Antibody Fv mutations against a Chloroflexota peptidyl-prolyl cis-trans isomerase

Target sequence: MDETSTPAPTGTVEGEDPITRSYEAAPEMSIDVARSYEAVIHLDAGDVRVELLPDEAPGYVNNFVFLAQNDFFDGLTFHRVVPGFVAQGGDPTGSGFGGPGYGLEEESNRLTFEPGVLSMAKSAAGVSGSQFFVTLGPAPHLNGDFTVFGRVTEGLELLEALGARNPETAEESGVVIQDIEIIEGGQS

Starting Fv, numbered sequentially along each chain: VH: QVQLRESGPGLVKPSQTLSLTCTVSGDSITSVRYTWNWIRQRPGRGLEWIGYIYGNVIKNYNPSLRSRIAISLETAKNQLSLRLSSVSAADTAIYYCARVRLNYRGIRIHFSVDFWGQGTLVTVSS VL: DIQMTQSPSSLSASVGDRVTITCRASHNISSSLNWYQQKPGKAPKLLIYAASNLQSGVPSRFSGSGSRTDFTLTISSLQPEDFAAYYCQQLNPRGSTFGQGTRLEIK

Structure prediction before any mutation:
């Protein structure tokens, strides 16, 4: 069976894990941008609550909601942590090489990188479909280059307390994301 | 101390399958930190990426060669392999195996070949 | 499909000269550009990664700059061992493309 690195394995990998970690394409829009969305990142140490910003980055929010609701992030890790800068996760391989088999079309907004904002990582292949980061300090050098699609409303200190982890050299797994729960509210 | 050594027949006849092995020492072929790549250099031409494998979970191939390539790992021997089917004179080249690492610079993810094998010449001729 | 174009294709220079080699990408690759040196009969060797970062063990006379589509490798004062071929490369999870190479020869 022939597979690719930006993997959309057709012929679904059958196995013992019920979670789909590879898709052929980004999901179609299914969120209502007029509603409120909250992501609750469940860690062993507690919860990190993130207000998602569907009117500011609809495609990014739609994708994050889709993956969370399909349990994509369950058991993944914060594989890269740079204290005072970012906590990065959402890679199914835990290494930095992985993604969900697709990338996202770039979206732009005027939001700035204050501490506690959620955004997607990039490579030369473009915006990652699943690798996200939360800022742990001001990152004004990212303004205009990356896109904020969420804000931490509670629990940033739990991410600030993560120990440094460099996936280029680390020997132990990163801190586990138990799951990411999506709470949909009324019209915003 | 990572070393990569290519081996295989130096001469292959047209329409046959080219088969190469890369033996890796000083590192595990299943390491989560690297992808394992094949790159070739045809006479009078530059370098051409063939494809990579990451553990036994991700493979990606150069679209121009994809229908003819198979890259695999033999983990018991710590080896990377390349099979290239239906070869012609245009496939005559020095074939390199290569280790690619990931580097973070800020939030951006970058990739580079940090170790190359010494290369093996494969000639496709009657 | 990202094309990488190097300029010049060959260059003659003397020991001590400052040399500049350029690489242009057909698409915005941000700073995901690597430079390699290849001596005759040898495998390539990584010099610069992510446009401007010097690989461990590479002399400081080598430097890289640029972003988006236009990139430059500079050798500030050529040494005899620097006469070689030089290649730029973009590399991402979907694949890789190299420039056609620049031969740097002694004048």
């Amino acid at each position: 069976m022939d597979e690719t690195s930006t993997p959309a394995p057709t012929g679904t990998v059958e196995g013992e894990d019920p979670i789909t970690r590879s898709y052929e394409a980004a999901p179609e829009m299914s969120i209502d941008v007029a509603r409120s969305y909250e992501a609750v990142i469940h860690l062993d140490a507690g919860d990190v609550r993130v207000e998602l910003l569907p009117d500011e980055a609809p495609g990014y929010v739609n994708n994050f909601v889709f993956l969370a609701q399909n349990d994509f992030f369950d058991g993944l890790t914060f594989h890269r942590v740079v204290p005072g800068f970012v906590a990065q996760g959402g890679d199914p391989t835990g290494s930095g090489f992985g993604g969900p088999g697709y990338g996202l079309e770039e979206e732009s907004n005027r939001l700035t990188f204050e501490p506690g904002v959620l955004s997607m990582a990039k490579s030369a292949a473009g915006v990652s479909g699943s690798q996200f980061f939360v800022t742990l300090g001001p990152a004004p050098h990212l303004n205009g280059d990356f896109t904020v699609f969420g804000r931490v409303t509670e629990g940033l200190e739990l991410l600030e307390a993560l120990g440094a982890r460099n996936p280029e050299t680390a020997e132990e797994s990163g801190v586990v994301i138990q799951d990411i729960e999506i709470i949909e509210g009324g019209q915003s | 101390q990572v070393q990569l050594r290519e081996s295989g027949p130096g001469l292959v006849k047209p329409s046959q399958t080219l088969s190469l092995t890369c033996t890796v020492s000083g590192d595990s072929i299943t390491s989560v930190r690297y992808t394992w790549n094949w790159i070739r250099q045809r006479p009078g031409r530059g370098l051409e990426w063939i494809g990579y494998i990451y553990g036994n979970v991700i493979k990606n191939y150069n679209p121009s060669l994809r229908s003819r390539i198979a890259i695999s790992l033999e983990t018991a021997k710590n080896q990377l392999s390349l099979r290239l089917s239906s070869v012609s004179a245009a496939d005559t080249a020095i074939y390199y195996c290569a280790r690619v690492r990931l580097n973070y610079r800020g939030i951006r993810i970058h990739f580079s070949v940090d170790f190359w094998g010494q290369g093996t010449l494969v000639t496709v001729s009657s | 499909d990202i094309q990488m174009t190097q300029s010049p294709s060959s260059l003659s220079a003397s020991v001590g000269d400052r040399v500049t080699i350029t690489c242009r990408a057909s698409h915005n690759i941000s700073s995901s550009l690597n430079w390699y040196q290849q001596k005759p009969g040898k495998a390539p060797k990584l010099l610069i990664y992510a446009a401007s970062n010097l690989q461990s063990g590479v002399p400081s006379r080598f430097s890289g700059s640029g972003s988006r589509t236009d990139f430059t490798l500079t050798i500030s004062s050529l040494q005899p061992e620097d006469f070689a071929a030089y290649y730029c490369q973009q590399l991402n999870p979907r694949g890789s493309t190299f420039g056609q190479g620049t031969r740097l020869e002694i004048k």

All structures and effects described here are model predictions, plausible but unverified by experiment.

Candidate 1. The starting Fv, the first template, receives heavy-chain K59N and I107Y. Lys59 has no stable target contact, while Ile107 in CDR-H3 packs against the target's Val86, Phe133 and Phe146. Computed binding goes down sharply, and both mutations are dropped. The model cannot place the antibody reliably. Tyrosine may be too large or polar for this hydrophobic pocket, though neither mutation is tested alone.

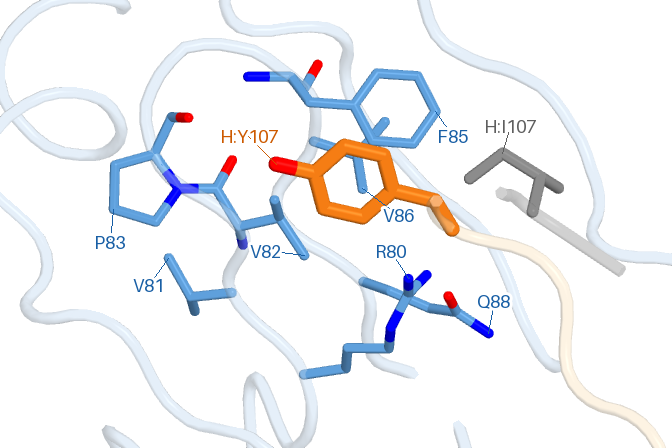
Heavy-chain I107Y laid onto the template's pose near target Val82, Phe85 and Val86, with the old side chain gray, the new one orange and the target blue. In every panel, a dashed line is a polar contact in that particular model; the text counts only contacts that most of the models share.

Candidate 2. Heavy-chain L102T and Y104L both alter CDR-H3. Leu102 rests on target Gly96 and Phe97. Tyr104 hydrogen-bonds to target His79, packs against Arg80 and Pro167, and bonds through its backbone to Glu168. The pair is predicted to impair binding severely and is discarded. No dependable pose emerges. Threonine offers less nonpolar surface and leucine lacks tyrosine's ring and hydroxyl, so either could be responsible.

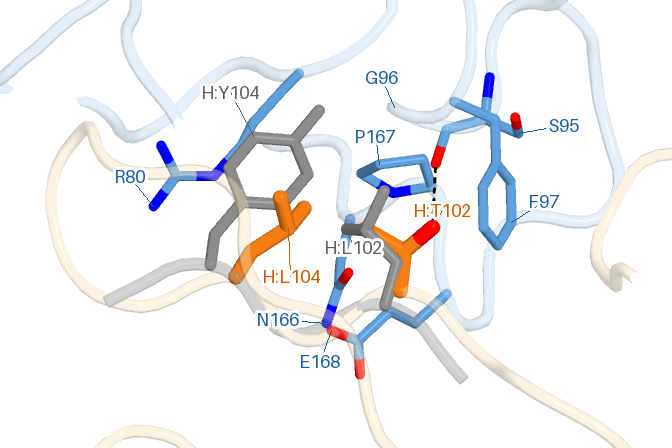
Heavy-chain L102T and Y104L with target Arg80, Gly96, Phe97 and Pro167.

Candidate 3. Heavy-chain T35S removes a methyl group from a CDR-H1 residue that lies against target Phe97. The candidate comes out far ahead in the prediction and becomes the template. Ser35 still touches Phe97, so the contacts do not explain the gain. Possibly the smaller side chain lets the ring settle more comfortably.

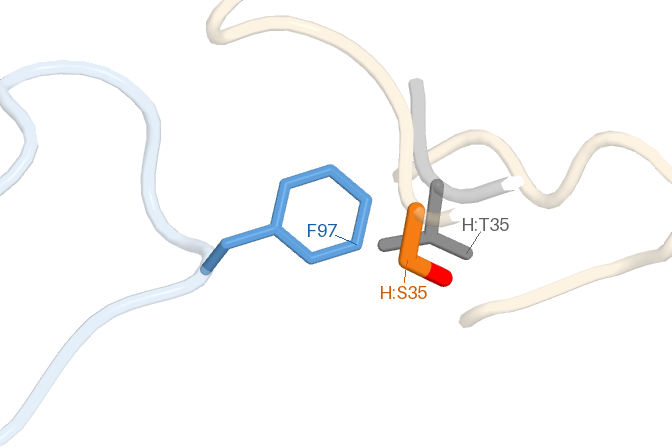
Heavy-chain T35S beside target Phe97.

Candidate 4. Heavy-chain Y54F takes the hydroxyl off a CDR-H2 tyrosine that packs on target Thr93 and Phe97 and hydrogen-bonds to Ser95. Predicted binding is reduced, and Tyr54 stays. Phenylalanine lies against the same residues but cannot make the hydrogen bond, which probably accounts for the loss.

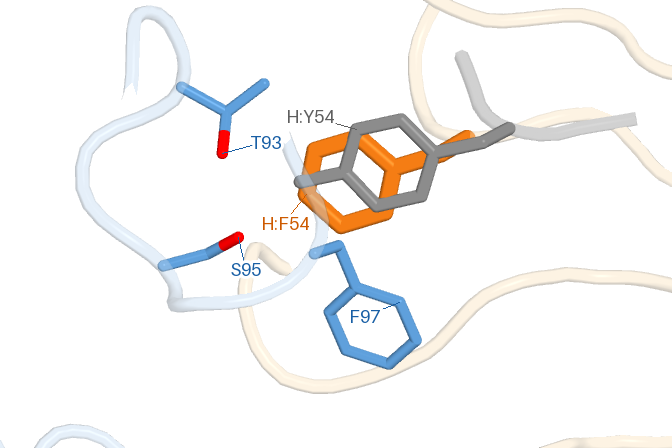
Heavy-chain Y54F with target Thr93, Ser95 and Phe97.

Candidate 5. Heavy-chain V32I is combined with R108F. Val32 in CDR-H1 touches target Thr6 and makes a backbone hydrogen bond to Ser95. Arg108 in CDR-H3 forms a salt bridge with target Asp145 and packs on Phe146, but sits near the positive Lys122. Computed binding goes up, and both mutations enter the template. Ile32 only grazes Ser95 and Phe97, Phe108 lies against Lys122 and Ser123, and light-chain Ile29 gains contact with target Ala124. Relief of charge repulsion may outweigh the lost salt bridge, but the credit cannot be assigned to either mutation.

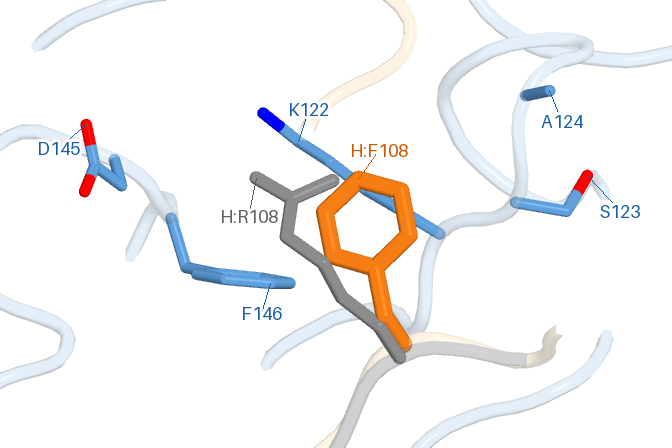
Heavy-chain R108F with target Lys122, Ser123, Asp145 and Phe146.

Candidate 6. Heavy-chain I32M puts a longer, unbranched side chain where isoleucine brushes target Ser95 and Phe97. Predicted binding is essentially unchanged, so the template keeps Ile32. Methionine reaches target Thr93 instead, apparently trading one peripheral contact for another.

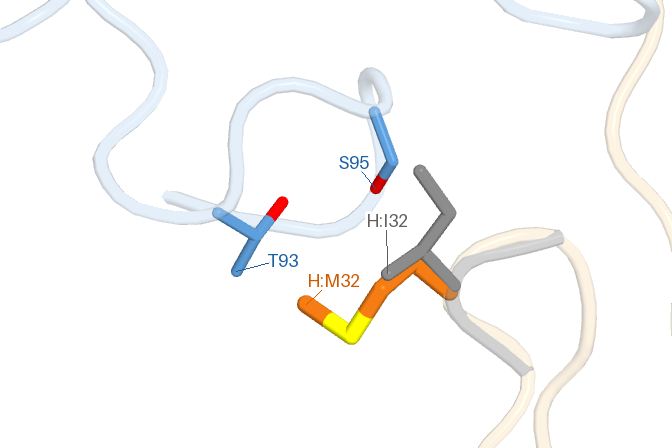
Heavy-chain I32M near target Thr93 and Ser95.

Candidate 7. Heavy-chain F108Y adds a hydroxyl to the ring lying on target Lys122 and Ser123. The candidate comes out about level in the prediction and is not adopted. Tyr108 packs against Lys122 and Phe146. The hydroxyl finds no hydrogen-bond partner on the target, which may be why it adds nothing.

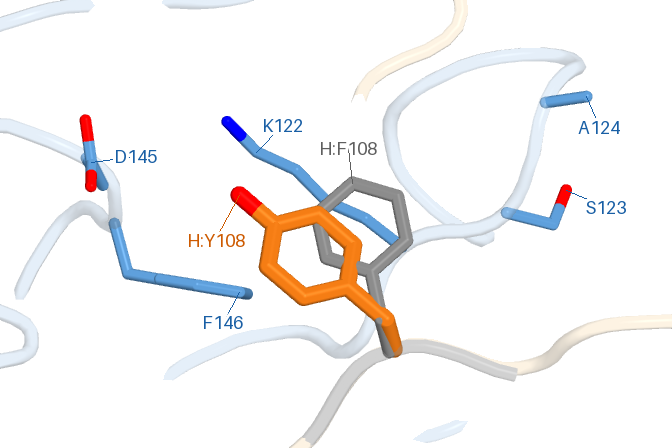
Heavy-chain F108Y with target Lys122, Ser123 and Phe146.

Candidate 8. Heavy-chain Y104R replaces the tyrosine that engages target His79, Arg80, Pro167 and Glu168. Computed binding goes down steeply, and the template stands. Arginine still packs on Arg80 and Pro167 and bonds to the Ser95 backbone, but the bonds to His79 and Glu168 disappear. Heavy-chain Arg33 also loses its hold on target Thr169 and Ala170. The lost bonds, together with a positive charge next to Arg80, likely unsettle this side of the interface.

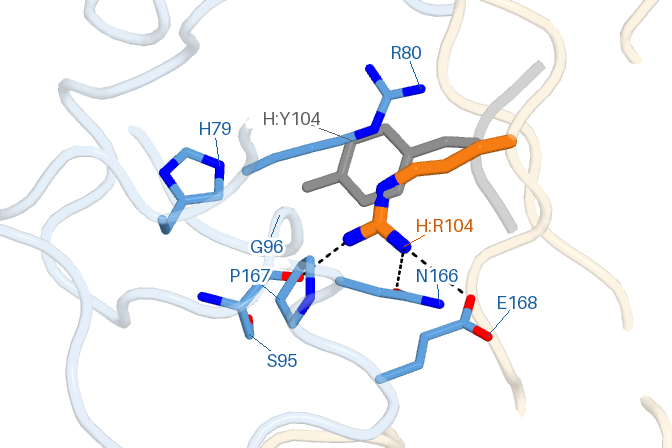
Heavy-chain Y104R among target His79, Arg80, Ser95, Pro167 and Glu168.

Candidate 9. Heavy-chain Y104K puts a flexible amine in place of the same ring, which is bonded to target His79 and packed on Arg80 and Pro167. This is predicted to impair binding greatly and is rejected. The model gives no reliable arrangement of the complex. Repulsion from Arg80 is plausible, but neutral leucine was also part of a large loss in candidate 2, suggesting that tyrosine's shape and hydrogen bonding matter too.

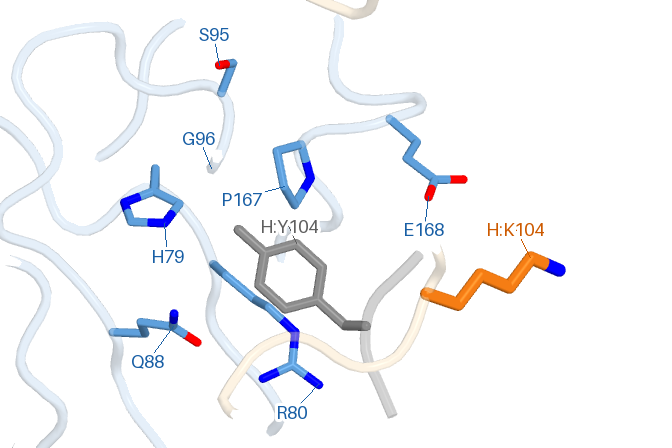
Heavy-chain Y104K with target His79, Arg80, Pro167 and Glu168.

Candidate 10. Heavy-chain I58V shortens a CDR-H2 residue in light contact with target Thr93, Phe97 and Gly98. It comes out behind in the prediction, so Ile58 remains. Valine skims only Thr93. Heavy-chain Tyr54 gains packing on Ser95, while Arg33 loses its bond to the Ala170 backbone. Isoleucine's extra carbon may help seat the antibody around Phe97.

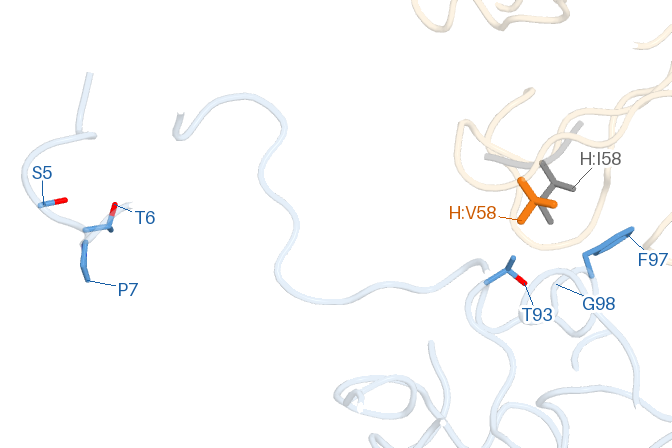
Heavy-chain I58V near target Thr93, Phe97 and Gly98.

Candidate 11. Heavy-chain F111M exchanges a CDR-H3 ring packed on target Phe97 for a flexible chain. Predicted binding is reduced, and Phe111 is retained. Methionine still contacts Phe97, and heavy-chain Tyr54 picks up packing on Ser95. A rigid aromatic partner probably complements the target's ring better.

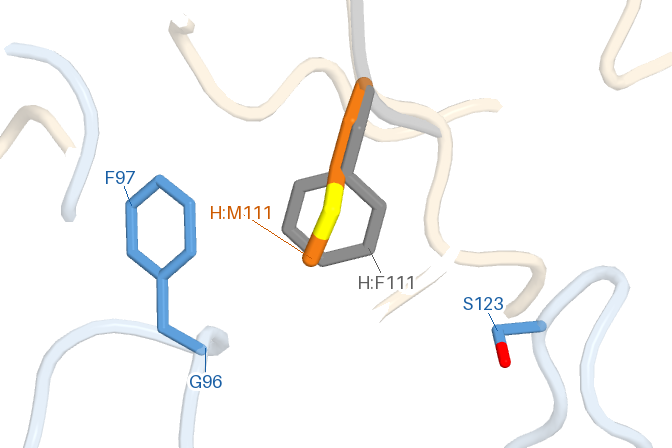
Heavy-chain F111M with target Gly96, Phe97 and Ser123.

Candidate 12. Light-chain P93V changes a CDR-L3 proline that just reaches target Phe97 and Ser123. Computed binding goes down, and the proline stays. Valine makes similarly faint contact with Phe97 and Ala125. The contacts explain little, but proline's constrained backbone may help hold the loop in shape.

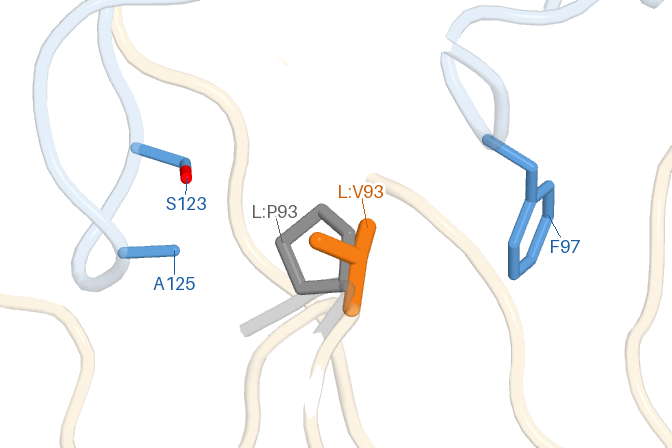
Light-chain P93V near target Phe97, Ser123 and Ala125.

Candidate 13. Heavy-chain K59I removes a charge from a CDR-H2 position with no lasting target contact. Predicted binding is about the same, and the template keeps Lys59. Isoleucine does not engage the target either. This tolerance points toward I107Y as the cause of the loss in candidate 1, although asparagine could behave differently.

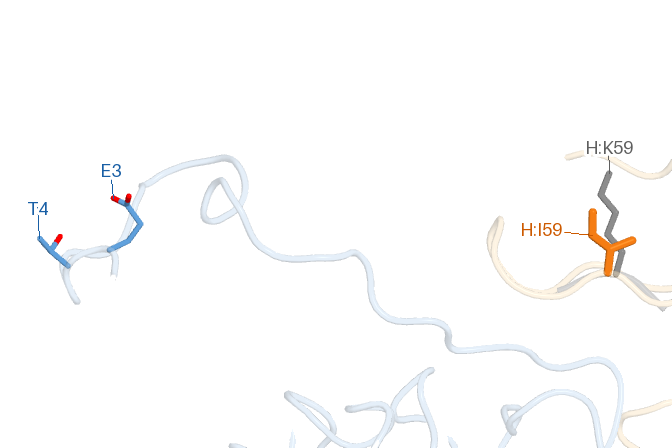
Heavy-chain K59I with target Glu3 and Thr4.

Candidate 14. Heavy-chain F108Q substitutes a polar amide for the ring against target Lys122 and Ser123. Computed binding holds roughly steady, and Phe108 stays. Glutamine keeps the contact with Lys122. Since phenylalanine, tyrosine and glutamine fare alike, an uncharged side chain seems sufficient here, aromatic or not.

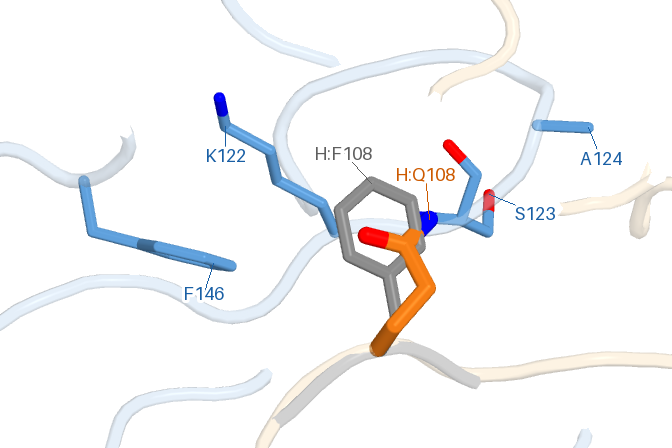
Heavy-chain F108Q with target Lys122, Ser123 and Phe146.

Candidate 15. Heavy-chain N103F enlarges a CDR-H3 residue in glancing contact with target Glu168. The mutation is predicted to improve binding and joins the template. Phe103 itself scarcely touches Glu168, but heavy-chain Arg101 now forms a salt bridge with it, and Tyr104 gains a hydrogen bond to target Gln131. The benefit looks indirect, perhaps through a better-positioned loop.

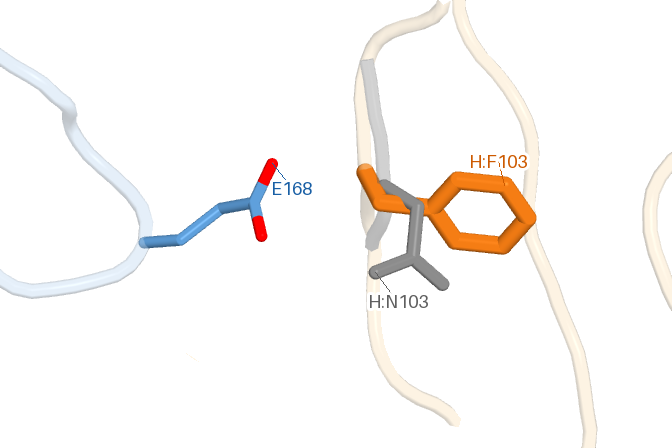
Heavy-chain N103F beside target Glu168.

Candidate 15 is the best design overall. It carries heavy-chain V32I, T35S, N103F and R108F, has a confidently modelled interface, and comes out far ahead of the starting Fv in the prediction.

Final sequence: VH: QVQLRESGPGLVKPSQTLSLTCTVSGDSITSIRYSWNWIRQRPGRGLEWIGYIYGNVIKNYNPSLRSRIAISLETAKNQLSLRLSSVSAADTAIYYCARVRLFYRGIFIHFSVDFWGQGTLVTVSS VL: DIQMTQSPSSLSASVGDRVTITCRASHNISSSLNWYQQKPGKAPKLLIYAASNLQSGVPSRFSGSGSRTDFTLTISSLQPEDFAAYYCQQLNPRGSTFGQGTRLEIK

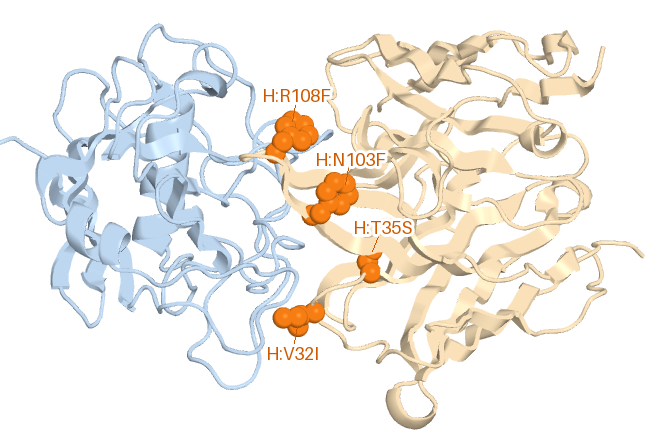
The final complex, with the target pale blue, the Fv pale orange and the side chains that differ from the start as orange spheres.

The predictions favor a binder that surrounds target Phe97 with heavy-chain Ser35, Tyr54, Leu102 and Phe111. They prefer serine to threonine at 35, a hydroxyl for target Ser95 at 54, and a ring at 111. Nearby, heavy-chain Ile58 and light-chain Pro93 both fare better than valine despite their modest contacts.

CDR-H3 carries much of the rest. Heavy-chain Tyr104 supplies a ring for target Arg80 and Pro167 and hydrogen bonds to His79 and Gln131. Heavy-chain Ile107 fills the hydrophobic pocket lined by target Phe85, Val86, Ala121, Phe133, Leu142 and Phe146, while the backbones of Gly106 and Ile109 bond to target Arg80 and Lys122. Heavy-chain Arg33 and Arg101 hold the target's Glu168 to Ala170 stretch, with phenylalanine favored at 103, and light-chain Ile29 and Asn92 cover target Ala124.

The model disfavors replacing heavy-chain Tyr104, notably with a positive residue, and probably disfavors a bulky polar ring at 107. An uncharged residue appears suitable at heavy-chain 108, beside target Lys122, and heavy-chain positions 32 and 59 leave some room for variation.